An arginine at the end of a helix is the most distinctive residue of this site, a long, positively charged side chain beside a largely nonpolar patch. The target is an ArsR/SmtB family metalloregulator transcription factor from Brevundimonas, or possibly one domain of it, and the binder is a 125-residue nanobody. All structures here are computed, and each effect rests on a model's assessment of the interface rather than on a measurement.

Target sequence: MQPLSHPPDDALSLERIFHALGDPARLTIFRRIARGDGLACGEVCAVMPRSTLSVHTRILRDAGLIRSERRGKSVISRVRAEALEARFPGLLNLALTAPAVTFD

Starting nanobody: QVQLVETGGGLVQTGGSLRLSCKASGRTYSVFSMGWFRQAPGKERDFVAKIWFGDGSTTYADSVKGRFTISRDNASNMVYLLMNNLKPEDTAVYYCAASSKLSEYRVGEDFFDYWGQGTQVTVSS

Here is the predicted structure of the unmutated complex.
Amino acid sequence: MQPLSHPPDDALSLERIFHALGDPARLTIFRRIARGDGLACGEVCAVMPRSTLSVHTRILRDAGLIRSERRGKSVISRVRAEALEARFPGLLNLALTAPAVTFD
Amino acid sequence: QVQLVETGGGLVQTGGSLRLSCKASGRTYSVFSMGWFRQAPGKERDFVAKIWFGDGSTTYADSVKGRFTISRDNASNMVYLLMNNLKPEDTAVYYCAASSKLSEYRVGEDFFDYWGQGTQVTVSS
Repeated sequence: MQPLSHPPDDALSLERIFHALGDPARLTIFRRIARGDGLACGEVCAVMPRSTLSVHTRILRDAGLIRSERRGKSVISRVRAEALEARFPGLLNLALTAPAVTFD
Repeated sequence: QVQLVETGGGLVQTGGSLRLSCKASGRTYSVFSMGWFRQAPGKERDFVAKIWFGDGSTTYADSVKGRFTISRDNASNMVYLLMNNLKPEDTAVYYCAASSKLSEYRVGEDFFDYWGQGTQVTVSS
């Protein structure tokens, strides 16, 4: 069983983070992961296919926004809060609490 | 490095209303939840209400649901507890609490990192 790949804390980059969060679905997914339980298929599979969710979480993981671990047959994701706050103070507050842009 | 100051406690008659206020200062950008606990004489400190800063979701203890409302003013870092239809059993010291941890649903004392000194609420018959 191979572990999932994550960038090291000192390689986090602002431009990759902004790219990863620059999608309405990914921002929504990121905010749901931040609720503290990690993202499980049961909460989100009613909204989108598992393959689509997997692509979005891979993008978030590759940007260093989340850390994912295999637990049995499940994958559990959590926000890398300590690393993000240490490298980019205040970024999490903006990402998690700022009003979403609505389409006019 | 977050400080919390409660105001608004006092004496009120049964059926009355009070609004408690909590001002957060310091590194407030690191706070993602704030809430209220209370401790009656001779009792353990009990959860009252919490607001999650992500989407404004609120959680209440069953004993206060429908009577108490927690709200937040983002601009001033103020959190309020509006207490309506107060009963003698609501008499307690009320504590403001804050958390830098990420969870919408956790309400235990160990979830909260910062605490105020408390304000007395006394509900008379």

Numbering is sequential along each chain, not by an antibody scheme. In the starting model, the binder's CDR1 lays Tyr29 against target Glu85, Pro89 and Gly90, and Phe32 against target Leu92, Asn93 and Leu96. Trp52 in CDR2 covers target Ala34 and that arginine, Arg35, while CDR3 contributes Leu102 and Glu104. Each trial makes substitutions in the working design, the best nanobody so far, and is compared with it.

## Trial 1: Position 29

For binding to the target, Tyr29Phe is predicted to be strongly detrimental. Tyr29 packs against target Glu85, Pro89 and Gly90, and its backbone hydrogen bonds to target Asn93. The variant cannot be placed reliably. Since phenylalanine keeps both ring and backbone, these contacts do not explain the loss.

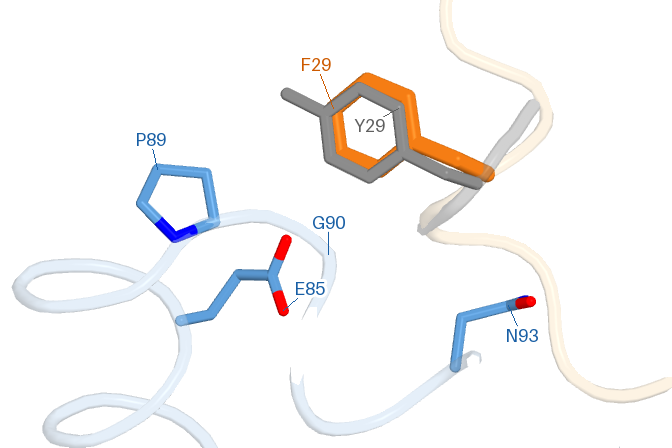
Tyr29Phe beside target Glu85, Pro89, Gly90 and Asn93, with the old side chain gray, the new one orange and target residues blue, as in all close-ups. The close-ups each come from a single predicted structure, whose polar contacts are dashed; the discussion ignores those that don't recur across predictions.

## Trial 2: Positions 102 and 104

With Leu102Asn and Glu104Asn, predicted affinity worsens sharply. Leu102 rests on target Ala34, Val79 and Leu96. Glu104 packs against target Arg35, forms a salt bridge with it and shares a backbone-to-backbone hydrogen bond. The asparagines remove nonpolar surface and charge at once, and no dependable pose remains to separate the effects.

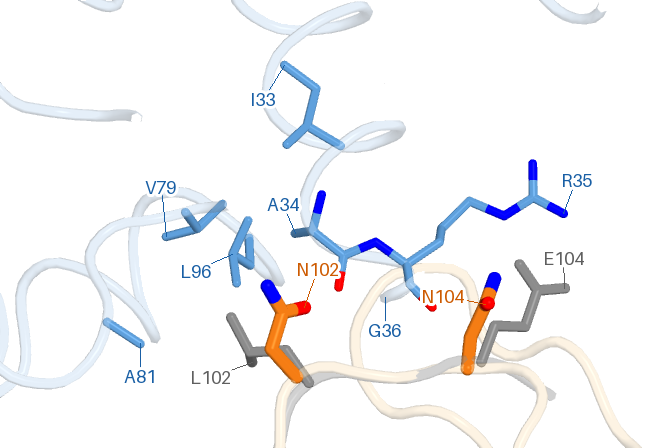
Leu102Asn and Glu104Asn, laid onto the earlier pose, near target Ala34, Arg35, Val79 and Leu96.

## Trial 3: Positions 53, 102 and 103

Carrying Phe53Ile, Leu102Val and Ser103Gly, the binder is expected to interact more weakly than the working design. Phe53 in CDR2 only grazes target Thr97, as Ser103 does target Ala34 and Arg35. The new pose is uncertain. Valine may shorten the reach at 102, and glycine may loosen CDR3.

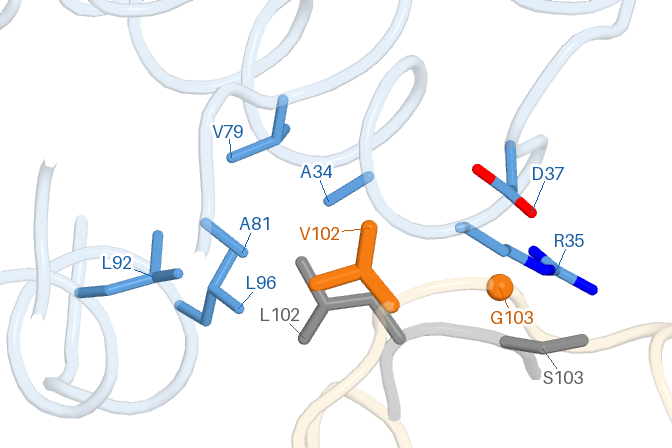
Leu102Val and Ser103Gly near target Ala34, Arg35, Val79 and Leu96.

## Trial 4: Positions 53, 102 and 104

The Phe53Arg, Leu102Tyr, Glu104Tyr variant performs far worse than the working design in the prediction. Bulky rings replace both the leucine on the nonpolar patch and the glutamate on target Arg35, while a positive charge enters CDR2. Crowding is plausible, but no trustworthy complex emerges to show it.

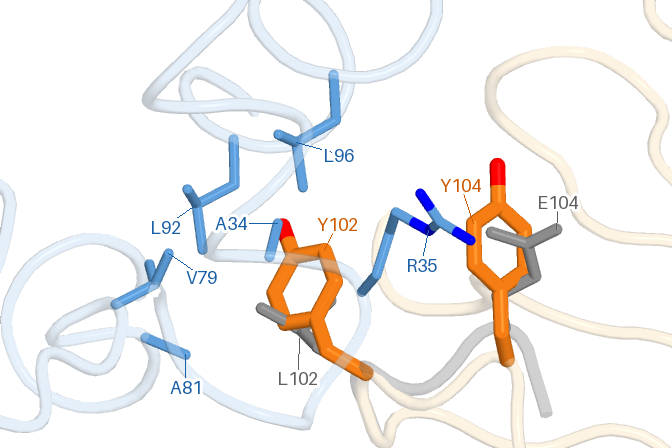
Leu102Tyr and Glu104Tyr, overlaid on the earlier pose, with target Ala34, Arg35, Val79 and Leu96.

## Trial 5: Positions 32, 53 and 103

Together, Phe32Leu, Phe53Pro and Ser103Tyr are highly detrimental to modelled binding. Leucine removes the flat ring lying on target Leu92, Asn93 and Leu96, proline constrains CDR2, and tyrosine adds bulk near target Arg35. Any of these could account for the unresolved placement.

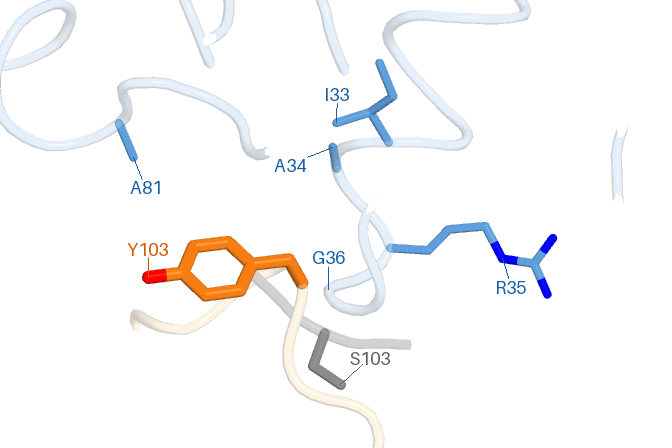
Ser103Tyr, superposed on the earlier pose, near target Ala34, Arg35 and Gly36.

## Trial 6: Positions 103 and 105

Predicted affinity falls steeply with Ser103Tyr and Tyr105Phe. Both original residues are marginal, with Tyr105 just brushing target Arg35 and Gly36, and such light contacts do not explain why the pose becomes unreliable. The substitutions may instead disturb the shape of CDR3.

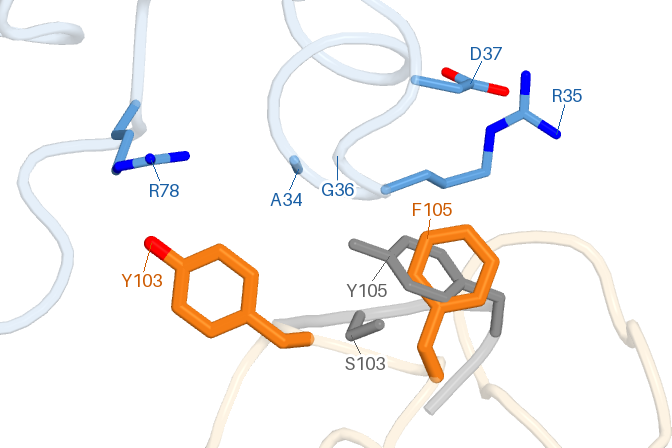
Ser103Tyr and Tyr105Phe beside target Ala34, Arg35, Gly36 and Asp37.

## Trial 7: Position 32

Carrying Phe32Tyr, the binder forms a predicted interaction that roughly matches the working design's. The ring still packs on target Leu92, Asn93 and Leu96, and the tyrosine adds a hydrogen bond to the Asn93 backbone. Binder Ser103 also gains contact with target Asp37. The new bond may merely repay the cost of taking a hydroxyl out of water, and Phe32 stays.

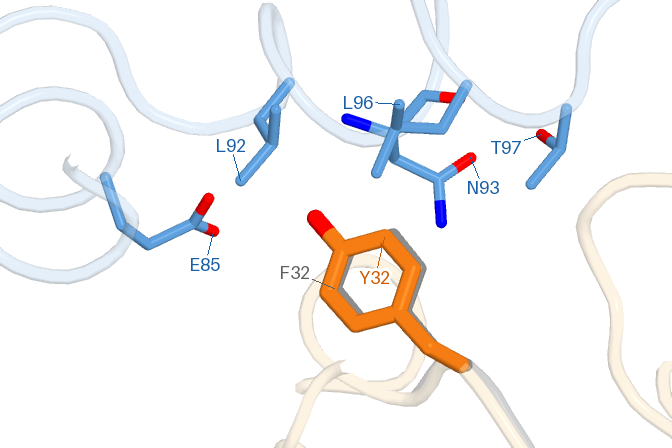
Phe32Tyr with target Glu85, Leu92, Asn93, Leu96 and Thr97.

## Trial 8: Positions 102 and 105

Against the target, the Leu102Tyr, Tyr105His variant is computed to perform much worse than the working design. No convincing pose is found. Tyrosine may be too large for the space by target Ala34, Val79 and Leu96, although the histidine near target Arg35 could also contribute.

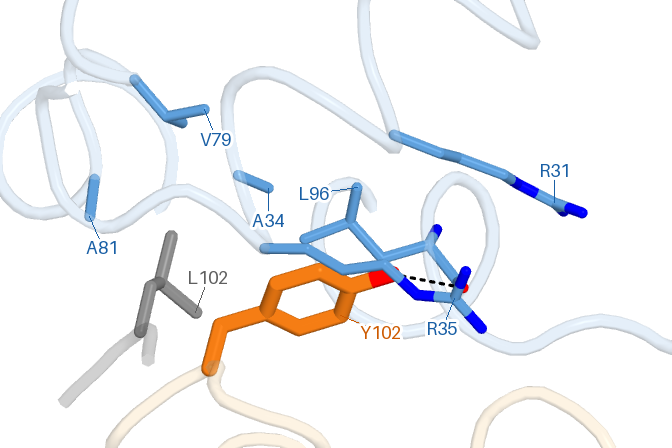
Leu102Tyr near target Ala34, Val79, Ala81 and Leu96.

## Trial 9: Positions 32, 102 and 103

The combination of Phe32Tyr, Leu102Ala and Ser103Glu is predicted to be very harmful to binding, and its pose is indeterminate. Because Phe32Tyr alone is neutral, suspicion falls on CDR3, where alanine would leave much of the nonpolar patch uncovered and glutamate brings a charge near target Asp37.

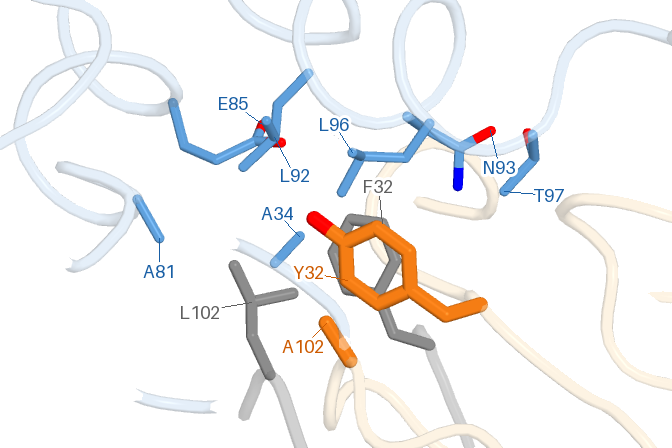
Phe32Tyr and Leu102Ala with target Ala34, Leu92, Asn93 and Leu96.

## Trial 10: Position 102

With Leu102Asn alone, computed affinity drops greatly, and the binder again lacks a reliable placement. Asparagine resembles leucine in shape, but the side chains of target Ala34, Val79 and Leu96 offer its amide no hydrogen-bonding partner. Nonpolar character therefore appears to matter, and this substitution could suffice to explain trial 2.

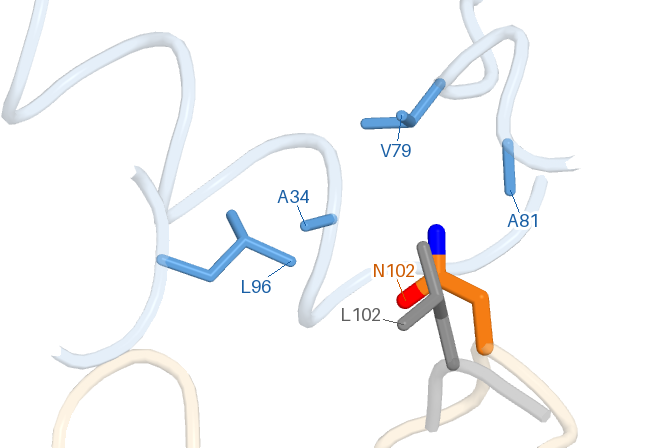
Leu102Asn facing target Ala34, Val79, Ala81 and Leu96.

## Trial 11: Positions 103 and 105

Carrying Ser103Asp and Tyr105Ala, the binder has a far weaker modelled interaction than the working design. The old side chains only skim the target around Arg35, so lost contacts say little, and the new pose is unclear. Repulsion from target Asp37 and altered loop shape are both possible.

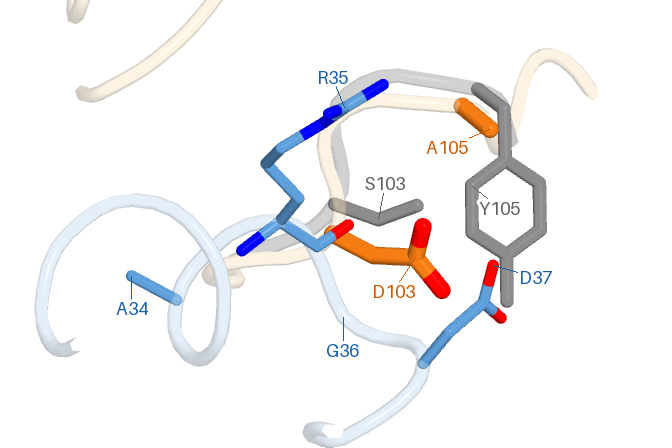
Ser103Asp and Tyr105Ala, laid onto the earlier pose, near target Ala34, Arg35, Gly36 and Asp37.

## Trial 12: Positions 29, 102 and 105

The Tyr29Arg, Leu102Val, Tyr105Thr variant is predicted to fare much worse than the working design. Arginine might pair with target Glu85, but it replaces the ring covering target Pro89 and Gly90, while both CDR3 side chains shrink. Without a credible complex, the loss cannot be apportioned.

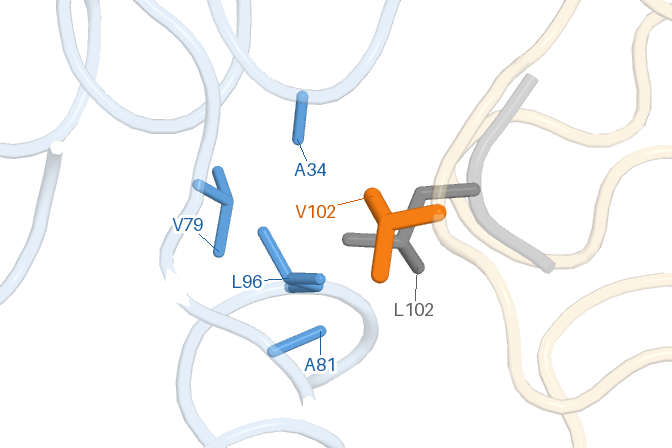
Leu102Val beside target Ala34, Val79, Ala81 and Leu96.

## Trial 13: Position 54

For binding to the target, Gly54Pro is predicted to be beneficial. Glycine in CDR2 scarcely reaches target Leu96 and Thr97, whereas proline packs against both, and binder Leu102 gains contact with target Ala81. The proline ring probably helps by adding nonpolar surface, and perhaps by stiffening the loop. This variant becomes the working design.

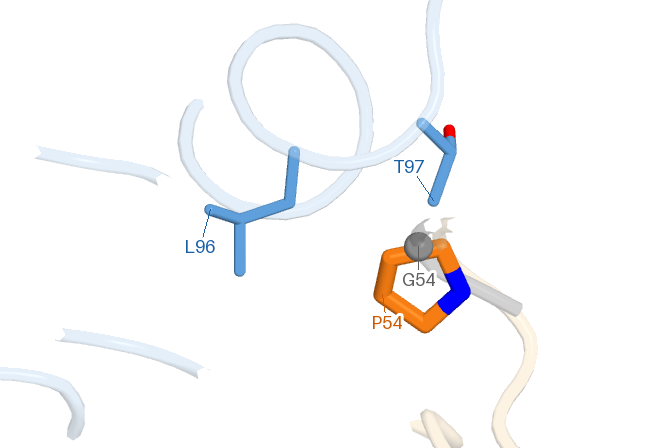
Gly54Pro next to target Leu96 and Thr97.

## Trial 14: Positions 102 to 104

Expected affinity worsens severely with Leu102Asp, Ser103Pro and Glu104Leu, and no secure pose is obtained. Aspartate places a charge where leucine meets target Val79, Ala81 and Leu96. Proline may also distort the backbone next to position 104, whose salt bridge with target Arg35 is removed.

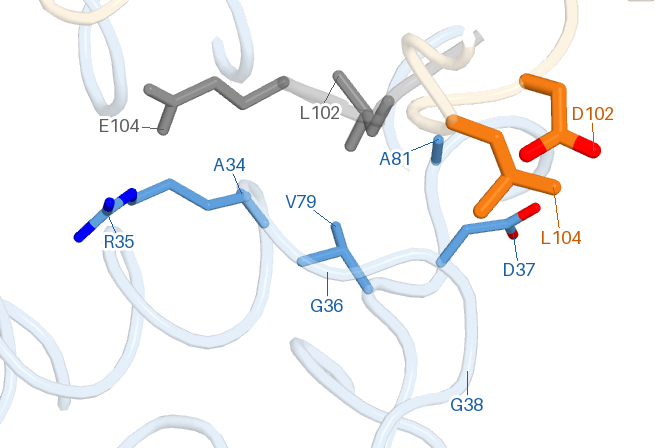
Leu102Asp and Glu104Leu, overlaid on the earlier pose, near target Ala34, Arg35, Val79 and Ala81.

## Trial 15: Positions 104 and 105

Carrying Glu104Met and Tyr105Asn, the binder forms a stronger predicted interaction than the working design. Met104 gives up the salt bridge to target Arg35 but keeps the packing and backbone hydrogen bond. Tyr105 has by now acquired a hydrogen bond to Arg35, whereas Asn105 makes no lasting target contact. Binder Arg106 also loses its packing and salt bridge with target Asp37.

These losses do not explain a gain. Exposed salt bridges often contribute little, and methionine may suit the arginine's aliphatic stem, but neither substitution is tested alone. Both are carried forward.

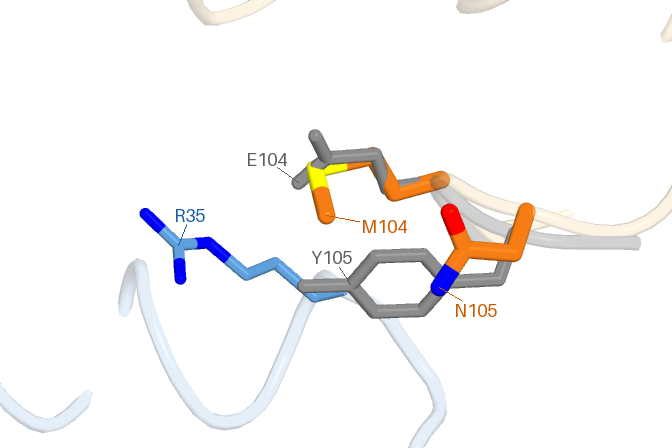
Glu104Met and Tyr105Asn beside target Arg35.

## Trial 16: Position 102

Against the target, the Leu102Val variant performs far worse than the working design in the model. Valine still packs on target Ala34, Val79, Ala81 and Leu96. The binder even gains a hydrogen bond from Ser57 to target Arg35 and packing between Ser103 and target Asp37. The contacts thus leave the loss unexplained, though the shorter, beta-branched side chain may fit less snugly.

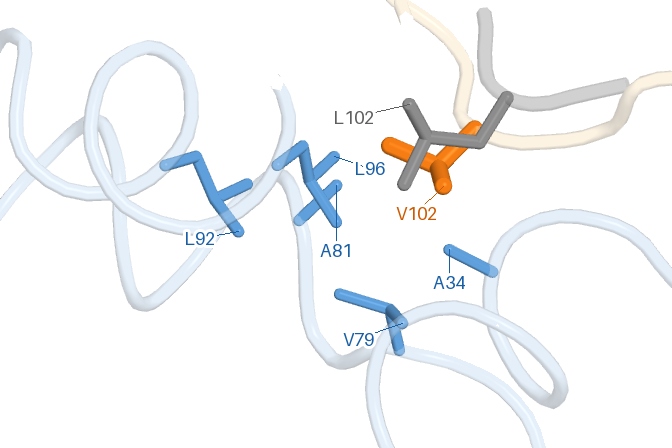
Leu102Val among target Ala34, Val79, Ala81, Leu92 and Leu96.

## Trial 17: Positions 32, 54 and 102

Phe32Tyr, Pro54Arg and Leu102Phe are jointly very detrimental to predicted binding, leaving the pose in doubt. Tyr32 is neutral in an earlier background, so the likelier causes are the loss of proline against target Leu96 and Thr97 and an oversized ring at 102.

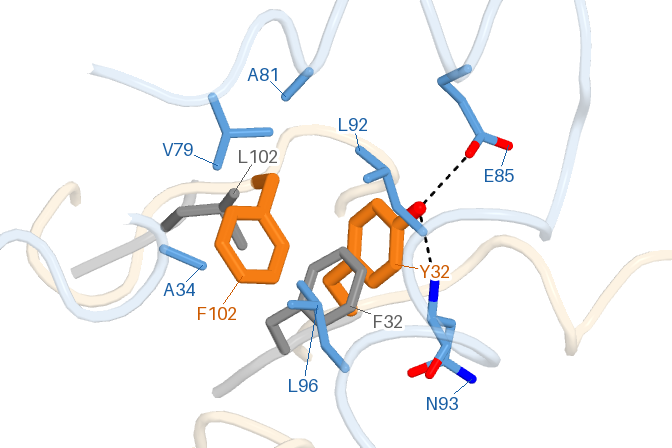
Leu102Phe and Phe32Tyr with target Ala34, Val79, Leu92, Asn93 and Leu96.

## Trial 18: Positions 29, 30 and 103

With Tyr29Phe, Ser30Thr and Ser103Asn, predicted affinity improves. Phe29 keeps the packing on target Glu85, Pro89 and Gly90, extends it to Asn93, and restores the backbone hydrogen bond to Asn93 that the working design lacks. Thr30, like serine, only grazes target Glu85, and Asn103 lightly touches target Gly36 as well as Ala34 and Arg35.

No single substitution can take the credit, and all three are kept. Given the large predicted loss in trial 1, the effect of Tyr29Phe appears to depend on the surrounding sequence.

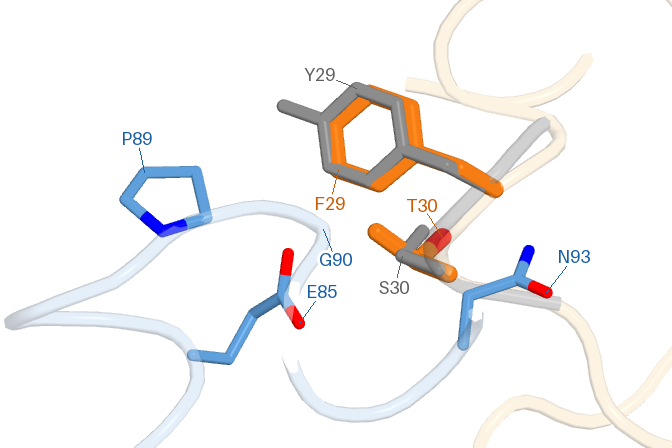
Tyr29Phe and Ser30Thr near target Glu85, Pro89, Gly90 and Asn93.

## The final design and the target's preferences

The best design overall carries Tyr29Phe, Ser30Thr, Gly54Pro, Ser103Asn, Glu104Met and Tyr105Asn. It is predicted to bind far better than the starting nanobody, with a confidently modelled interface.

Final nanobody: QVQLVETGGGLVQTGGSLRLSCKASGRTFTVFSMGWFRQAPGKERDFVAKIWFPDGSTTYADSVKGRFTISRDNASNMVYLLMNNLKPEDTAVYYCAASSKLNMNRVGEDFFDYWGQGTQVTVSS

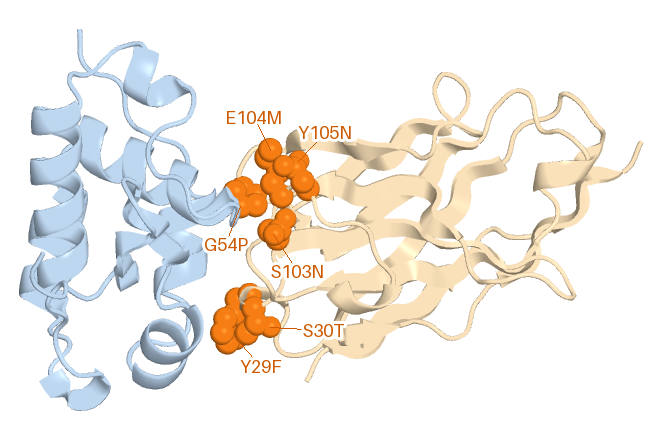
The final complex, with the target pale blue, the binder pale orange and side chains that differ from the start shown as orange spheres.

The predictions favor a largely nonpolar binder surface, with leucine at 102 against target Ala34, Val79 and Leu96. Asparagine and valine each cause a large predicted loss there on their own, and every combination containing alanine, aspartate, phenylalanine or tyrosine at 102 also fares poorly. Proline is favored over glycine at 54, where it packs on target Leu96.

In CDR1, the predictions favor aromatic rings: phenylalanine or tyrosine at 32 over target Leu92, Asn93 and Leu96, and a ring at 29 over target Glu85, Pro89 and Gly90, with the better choice depending on context. Backbone hydrogen bonds from binder position 29 to target Asn93 and from 104 to target Arg35 complete the polar framework.

Arg35 is covered by binder Trp52, which is never varied, and by Met104, so it does not appear to need an acidic partner. Small, neutral, polar residues suit 103 and 105 in the final design. The predictions argue against replacing Leu102 and, less firmly because these are tested only in combination, against acidic or bulky side chains at 103.